Student: The target is a DUF2158 domain-containing protein from Enterobacterales: MQHKENNMEFKTGDIVQPKSGGQKMTVKSVDGDSVECTWGTVGEEKTRAFSAQELSPYHEDGDFGVC

The starting antibody Fv is: VH: QVQLQQSGAELVRAGSSVKMSCKASGYTFTDNPMNWVKQRPGQGLEWIGYINPEYDFSSYNEKFKGKTTLTVDRSSSTAYMQLRSLTSEDAAVYFCAREGLGDKEGMYFYLDSWGQGTTLTVSS VL: DIQMTQTTSSLSASLGDRVTISCRASQDVGNDVNWYQQKPDGTVKLLIYYTSKLQSGVPSRFSGSGSGTDYSLTISNLEHEDIATYFCQQAFSLPWTFGGGTKLEIK

Folding the sequences together gives this model.
């Protein structure tokens, strides 16, 4: 699998968010373009696979609602 | 307003393939993932997988990975599901269903609009 | 995979009744339970998401509750159009899974 030049590459443990919203998630695993993410409380964590293209690193501005 | 119009009933020979369609209207097609669900007679519903039309990204229930391929045509706002190597186990009604994106309280996943279903019959 | 169990496959009730349909998950699903209605003609619609949130356009006589492994859908003031099969579904972890359905008949 090849990444486009300048595309984000994620690793297990990275803190990410969907580009469409600010949900803070942790990368659980990566298989090519498929990035499995988890969020929620310990023992009740949700999981879902996302395209790496759907994700960005989690950033502080999302916490304060700055546009 | 949101409408998902599925292709008509299919009668297909065992061992062959079939491709069915789901045409979306009433919303921006690339905003929502499209899910596919199988319903066999007298049995419950099984989630097959979804495709995110913006990124052409699919995620499958492991049970269906070798059986199904999900694709989209953004220009016609149409999602497709292909089933290969058909057997009697594949005879079912198949639904496309649009995935909701949650609300302001959180990220929730649910199927908020459903197509009318496509009935697949498999002949030996 | 998380198993969703609806032990009542069929139930019969009278117009105006209050009915409760139960759904049990094989593990805690963090309130990520949705409910769907399938009419006799096969059409399906969402009623409730995330245990208790009412989908837009769904009558308020439908309500949902539960936590942990135990969830329920309640229909108050039963109407003839409520003849349908009701499915619960967990959206907690992939693959999403559905209950086997509960068919509601009006006697």
């Amino acid at each position: 699998m090849q990444h486009k030049e300048n595309n984000m590459e994620f690793k297990t443990g990275d803190i990410v968010q969907p580009k469409s919203g600010g949900q803070k998630m942790t990368v659980k695993s990566v298989d090519g373009d498929s990035v499995e993410c988890t969020w929620g409380t310990v023992g009740e964590e949700k999981t879902r696979a996302f395209s790496a293209q759907e994700l960005s690193p989690y950033h502080e501005d999302g916490d304060f609602g700055v546009c | 307003q949101v409408q998902l119009q599925q292709s008509g009933a299919e009668l297909v020979r065992a061992g062959s393939s079939v491709k069915m369609s789901c045409k979306a209207s009433g919303y921006t097609f690339t905003d929502n993932p499209m899910n596919w669900v199988k319903q066999r007679p007298g049995q419950g519903l099984e989630w097959i997988g979804y495709i995110n039309p913006e990124y052409d990204f699919s995620s499958y229930n492991e049970k269906f990975k070798g059986k199904t391929t999900l694709t989209v045509d953004r220009s016609s706002s149409t999602a497709y599901m292909q089933l290969r190597s058909l057997t009697s186990e594949d005879a079912a009604v198949y639904f496309c269903a649009r995935e909701g994106l949650g609300d302001k309280e959180g990220m929730y996943f649910y199927l908020d609009s459903w197509g009318q279903g496509t009935t697949l019959t498999v002949s030996s | 995979d998380i198993q969703m169990t609806q032990t009542t496959s069929s139930l019969s009730a009278s117009l105006g009744d209050r009915v409760t349909i139960s759904c049990r998950a094989s593990q805690d699903v963090g309130n990520d339970v949705n409910w769907y209605q399938q009419k006799p003609d096969g059409t399906v619609k969402l009623l409730i998401y995330y245990t208790s949130k009412l989908q837009s356009g769904v009558p308020s006589r439908f309500s949902g509750s539960g936590s942990g492994t135990d969830y329920s859908l309640t229909i108050s003031n039963l109407e003839h159009e409520d003849i349908a099969t009701y499915f619960c579904q967990q959206a907690f972890s992939l693959p999403w899974t559905f209950g086997g359905g509960t068919k509601l008949e009006i006697k």

Tutor: All structures and changes in binding here come from computer prediction, and none is measured in the lab.

Student: What does H:Y55R do in the first step?

Tutor: The modelled interface deteriorates. H: and L: mark the antibody's heavy and light chains, each numbered sequentially, and unprefixed residues are the target's. H:Y55, in CDR-H2, rests against Q53 and E54. With arginine, the complex has no reliable arrangement, so its contacts are unknown. We keep tyrosine.

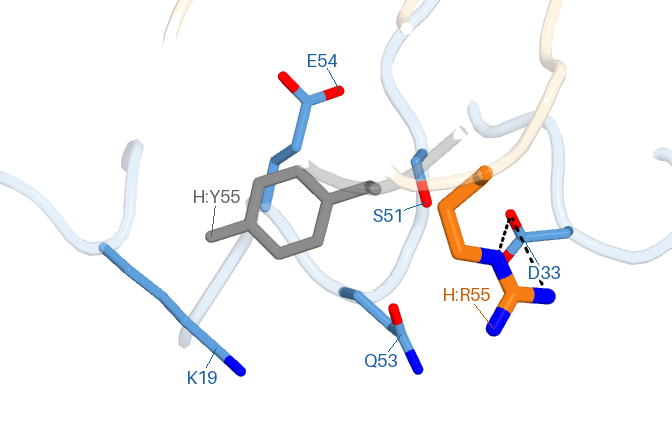
H:Y55R near target K19, D33, S51, Q53 and E54, with the old side chain gray, the new one orange and target residues blue. In every panel, a dashed line is a polar contact in that particular model; only those that persist from model to model count as bonds in the text.

Student: And H:Y55T?

Tutor: It is predicted to be damaging, and again the binding geometry is uncertain. Neither threonine nor arginine offers an aromatic face to Q53 and E54, which may explain both results. H:Y55 stays.

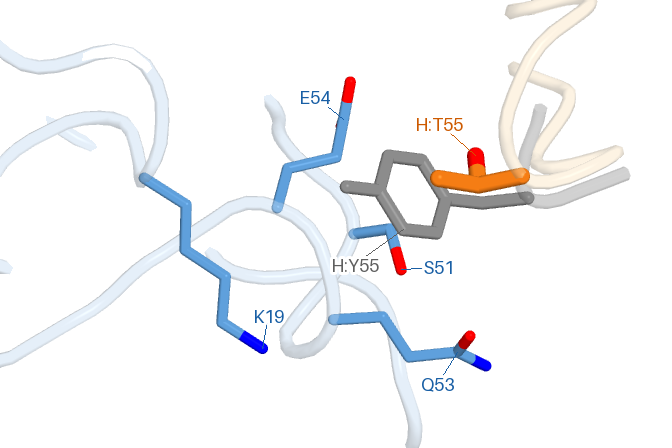
H:Y55T with target K19, S51, Q53 and E54.

Student: What about L:F92M, in CDR-L3?

Tutor: Predicted affinity rises. Methionine keeps phenylalanine's contacts with E44, E45 and K46, and a hydrogen bond forms between its backbone and that of T47. The flexible side chain may let the loop settle closer to the target's strand. L:M92 enters the working design.

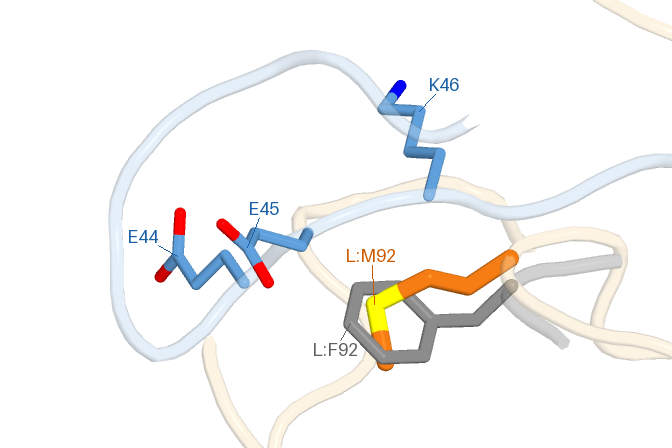
L:F92M with target E44, E45 and K46.

Student: How does H:G106D fare?

Tutor: The modelled interface improves. The glycine, in CDR-H3, has no consistent contact, and aspartate only grazes Q23. Its neighbours gain more: H:E105 makes a backbone hydrogen bond with Q23, and H:M107 now reaches P18 and G22. Replacing a flexible glycine plausibly steadies the loop in a useful shape. We carry H:D106 forward.

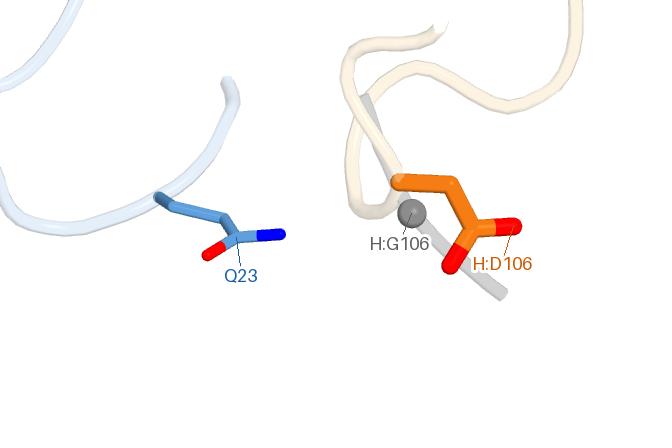
H:G106D with target Q23.

Student: Back in CDR-L3, what happens with L:L94D?

Tutor: This mutation is predicted to be advantageous. Leucine leans on R48, whereas aspartate gives up that contact and makes a backbone hydrogen bond with T47. A negative charge may also suit the surroundings of R48, although no salt bridge appears. L:D94 joins the working design.

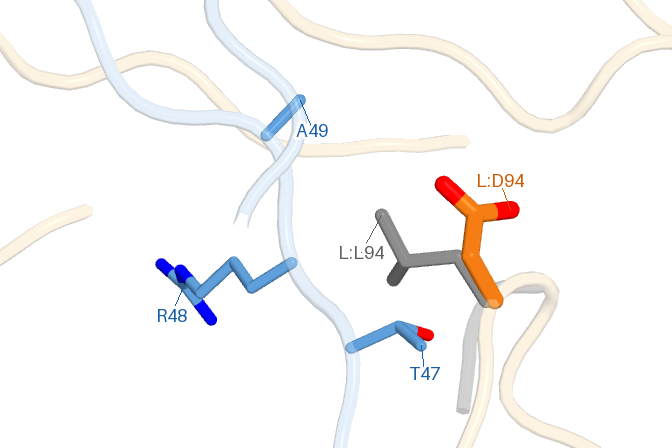
L:L94D with target T47, R48 and A49.

Student: And L:D94H from there?

Tutor: Predicted affinity falls. Histidine sits against R48, as leucine did, and the T47 bond disappears. H:M107 also loses touch with P18. Contact with R48 from here seems a poor trade for that bond, so aspartate remains.

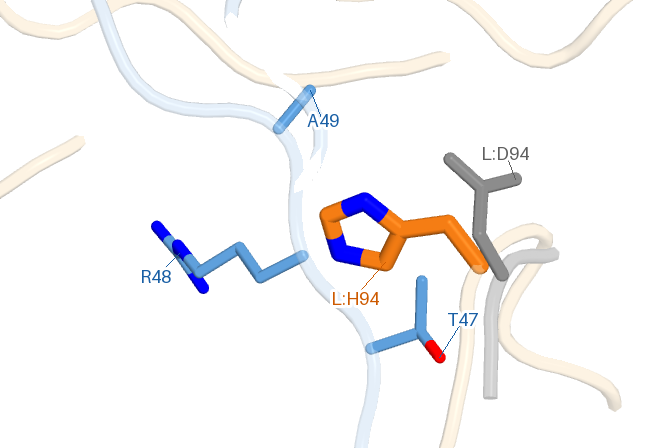
L:D94H with target T47, R48 and A49.

Student: What does L:Y50W do in CDR-L2?

Tutor: It is predicted to be tolerated, with no clear gain. Tyrosine just brushes K46, and the larger tryptophan lies against it more fully. The contacts don't explain why that brings no benefit. We keep L:Y50.

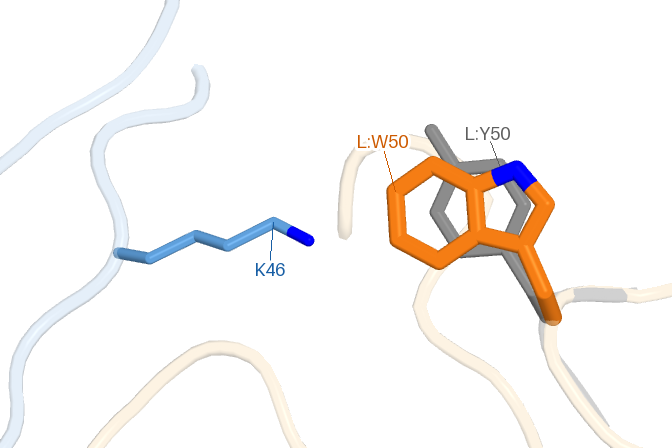
L:Y50W with target K46.

Student: How about H:F57Y, in CDR-H2?

Tutor: The modelled interface is about as good as before. Phenylalanine covers D33, S34, A49, F50 and S51. Tyrosine holds all of these except D33 and adds a hydrogen bond to S34. The shared ring probably does most of the work, and H:F57 stays.

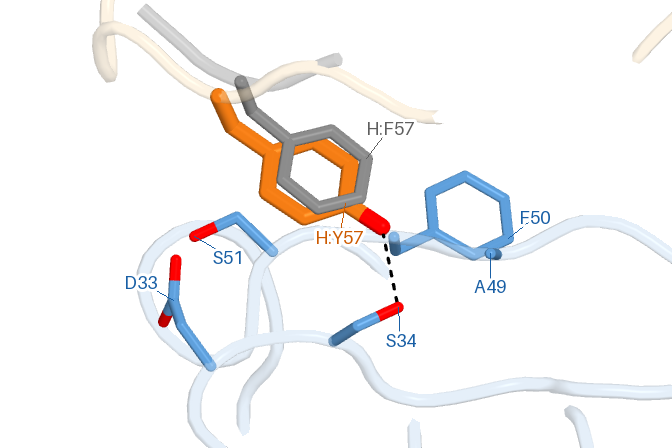
H:F57Y with target D33, S34, A49, F50 and S51.

Student: And H:Y55F?

Tutor: Predicted affinity holds steady. Phenylalanine meets Q53 and E54 just as tyrosine does. Given the arginine and threonine results, the ring appears to matter and the hydroxyl to be dispensable. The working design retains tyrosine.

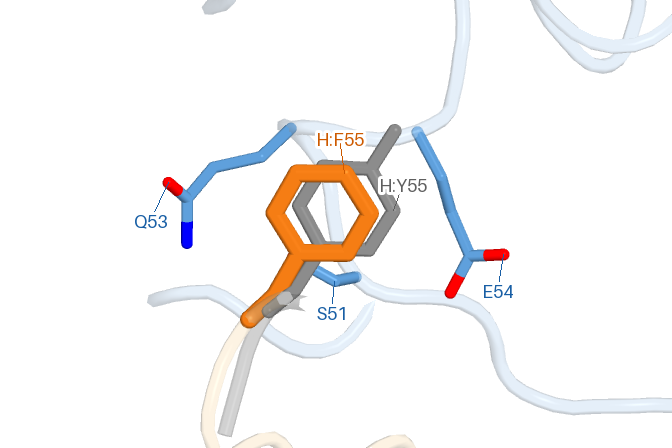
H:Y55F with target S51, Q53 and E54.

Student: What comes of L:D28G, in CDR-L1?

Tutor: The mutation is predicted to be neutral. Aspartate lies against E44, putting like charges close together. Glycine removes that pairing but also most of the contact. The effects may cancel, or both may be small. L:D28 is kept.

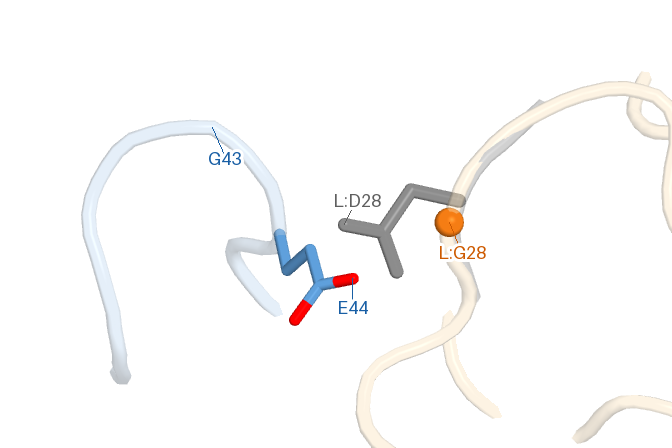
L:D28G with target G43 and E44.

Student: What about H:F57L?

Tutor: Predicted affinity falls sharply. Leucine touches S51 and Q53 but loses D33, S34, A49 and F50, while H:M107 slips off P18. Since tyrosine is tolerated, this patch seems to need a broad, flat ring, and hydrophobicity alone is not enough. Phenylalanine stays.

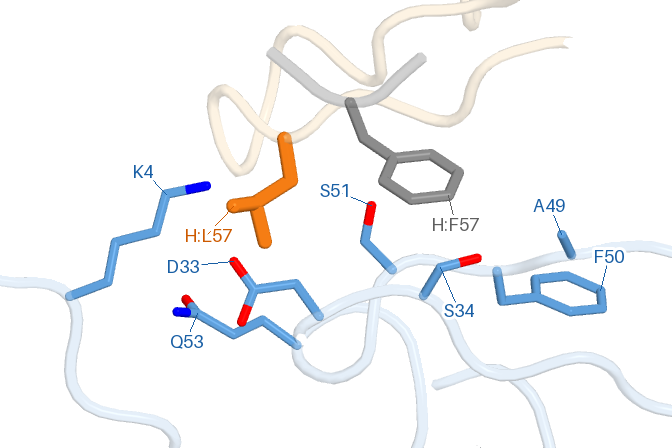
H:F57L with target K4, D33, S34, A49, F50, S51 and Q53.

Student: How does L:D32N turn out?

Tutor: The modelled interface neither improves nor deteriorates appreciably. This CDR-L1 aspartate forms a salt bridge with K46. Asparagine stays against the lysine and hydrogen-bonds to it instead, and H:M107 gains a backbone hydrogen bond with K46. These bonds may make up for the lost charge. We keep L:D32.

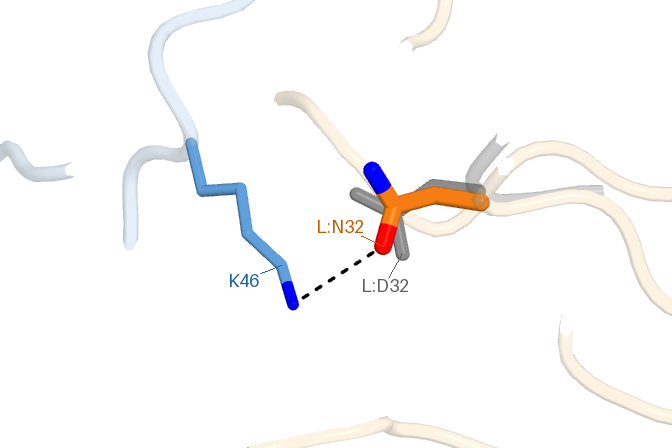
L:D32N with target K46.

Student: And L:V29I, in the same loop?

Tutor: Predicted affinity is essentially unchanged. Neither valine nor isoleucine makes lasting contact with the target, so a little extra bulk probably has little to affect. Valine remains.

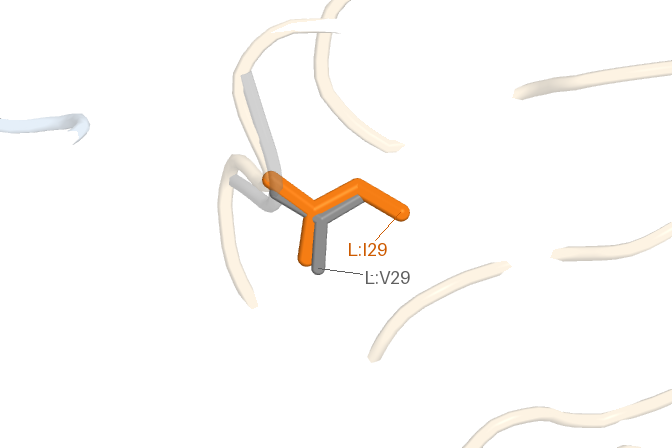
L:V29I, with no target residue close enough to be drawn.

Student: What does L:D94V do?

Tutor: The modelled interface deteriorates. Valine only skims T47 and R48, and the backbone hydrogen bond is gone. Leucine, histidine and valine all lack that bond and all trail aspartate, which suggests that aspartate helps position the loop for it. L:D94 stays.

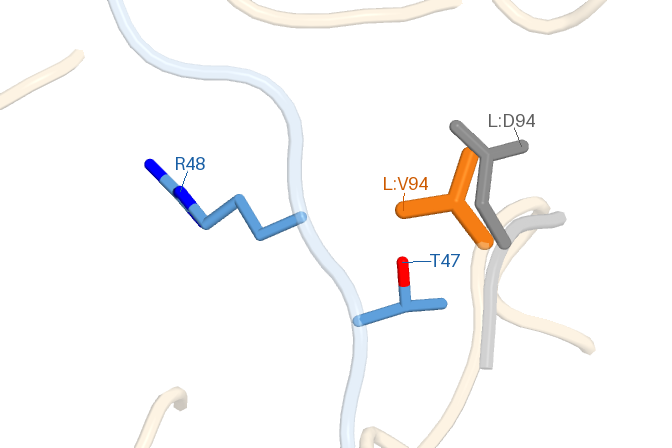
L:D94V with target T47 and R48.

Student: And H:F109Y, in CDR-H3?

Tutor: It is predicted to be tolerated, without an advantage. Both rings nestle against W39 and R48, where an aromatic face can suit an indole and a guanidinium group alike. The hydroxyl adds no new contact, so we keep H:F109.

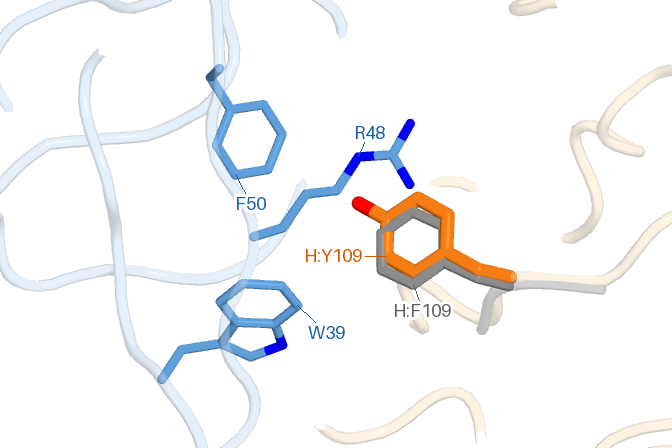
H:F109Y with target W39, R48 and F50.

Student: Which design is best overall?

Tutor: The working design with L:F92M, H:G106D and L:L94D. Its modelled interface is greatly improved over the start and is predicted with confidence. Its sequence is: VH: QVQLQQSGAELVRAGSSVKMSCKASGYTFTDNPMNWVKQRPGQGLEWIGYINPEYDFSSYNEKFKGKTTLTVDRSSSTAYMQLRSLTSEDAAVYFCAREGLGDKEDMYFYLDSWGQGTTLTVSS VL: DIQMTQTTSSLSASLGDRVTISCRASQDVGNDVNWYQQKPDGTVKLLIYYTSKLQSGVPSRFSGSGSGTDYSLTISNLEHEDIATYFCQQAMSDPWTFGGGTKLEIK

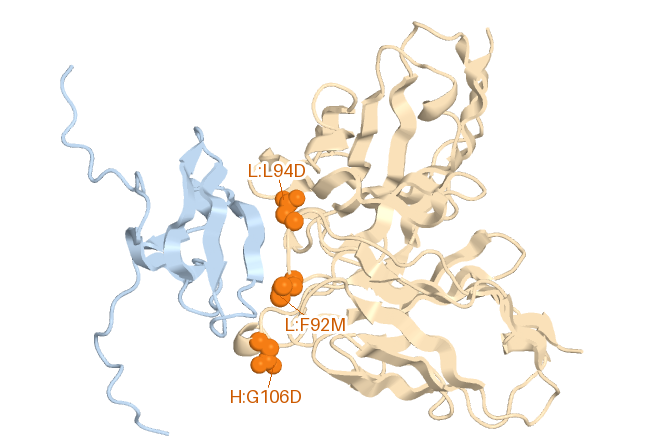
The whole final complex, with the target pale blue, the binder pale orange and side chains that differ from the start as orange spheres.

Student: So what does this target want from a binder?

Tutor: The predictions favor aromatic rings in CDR-H2, either phenylalanine or tyrosine: H:55 against Q53 and E54, and H:57 across S34 and A49 to S51. Either ring also serves at H:109, against W39 and R48. H:Y50 contacts R48 and bonds to the A49 backbone, and H:E99 forms a salt bridge with R48, though neither is varied here.

The predicted gains come with backbone hydrogen bonds. Methionine at L:92 and aspartate at L:94 engage T47. With aspartate at H:106, both it and H:E105 bond to Q23 in the final model, while H:M107 spans P18, G22, Q23 and W39. Opposite K46, L:32 accepts aspartate or asparagine, and the mutations at L:28, L:29 and L:50 make little difference.

The predictions argue against arginine or threonine at H:55, against leucine, histidine or valine at L:94, and most strongly against trading the ring at H:57 for leucine.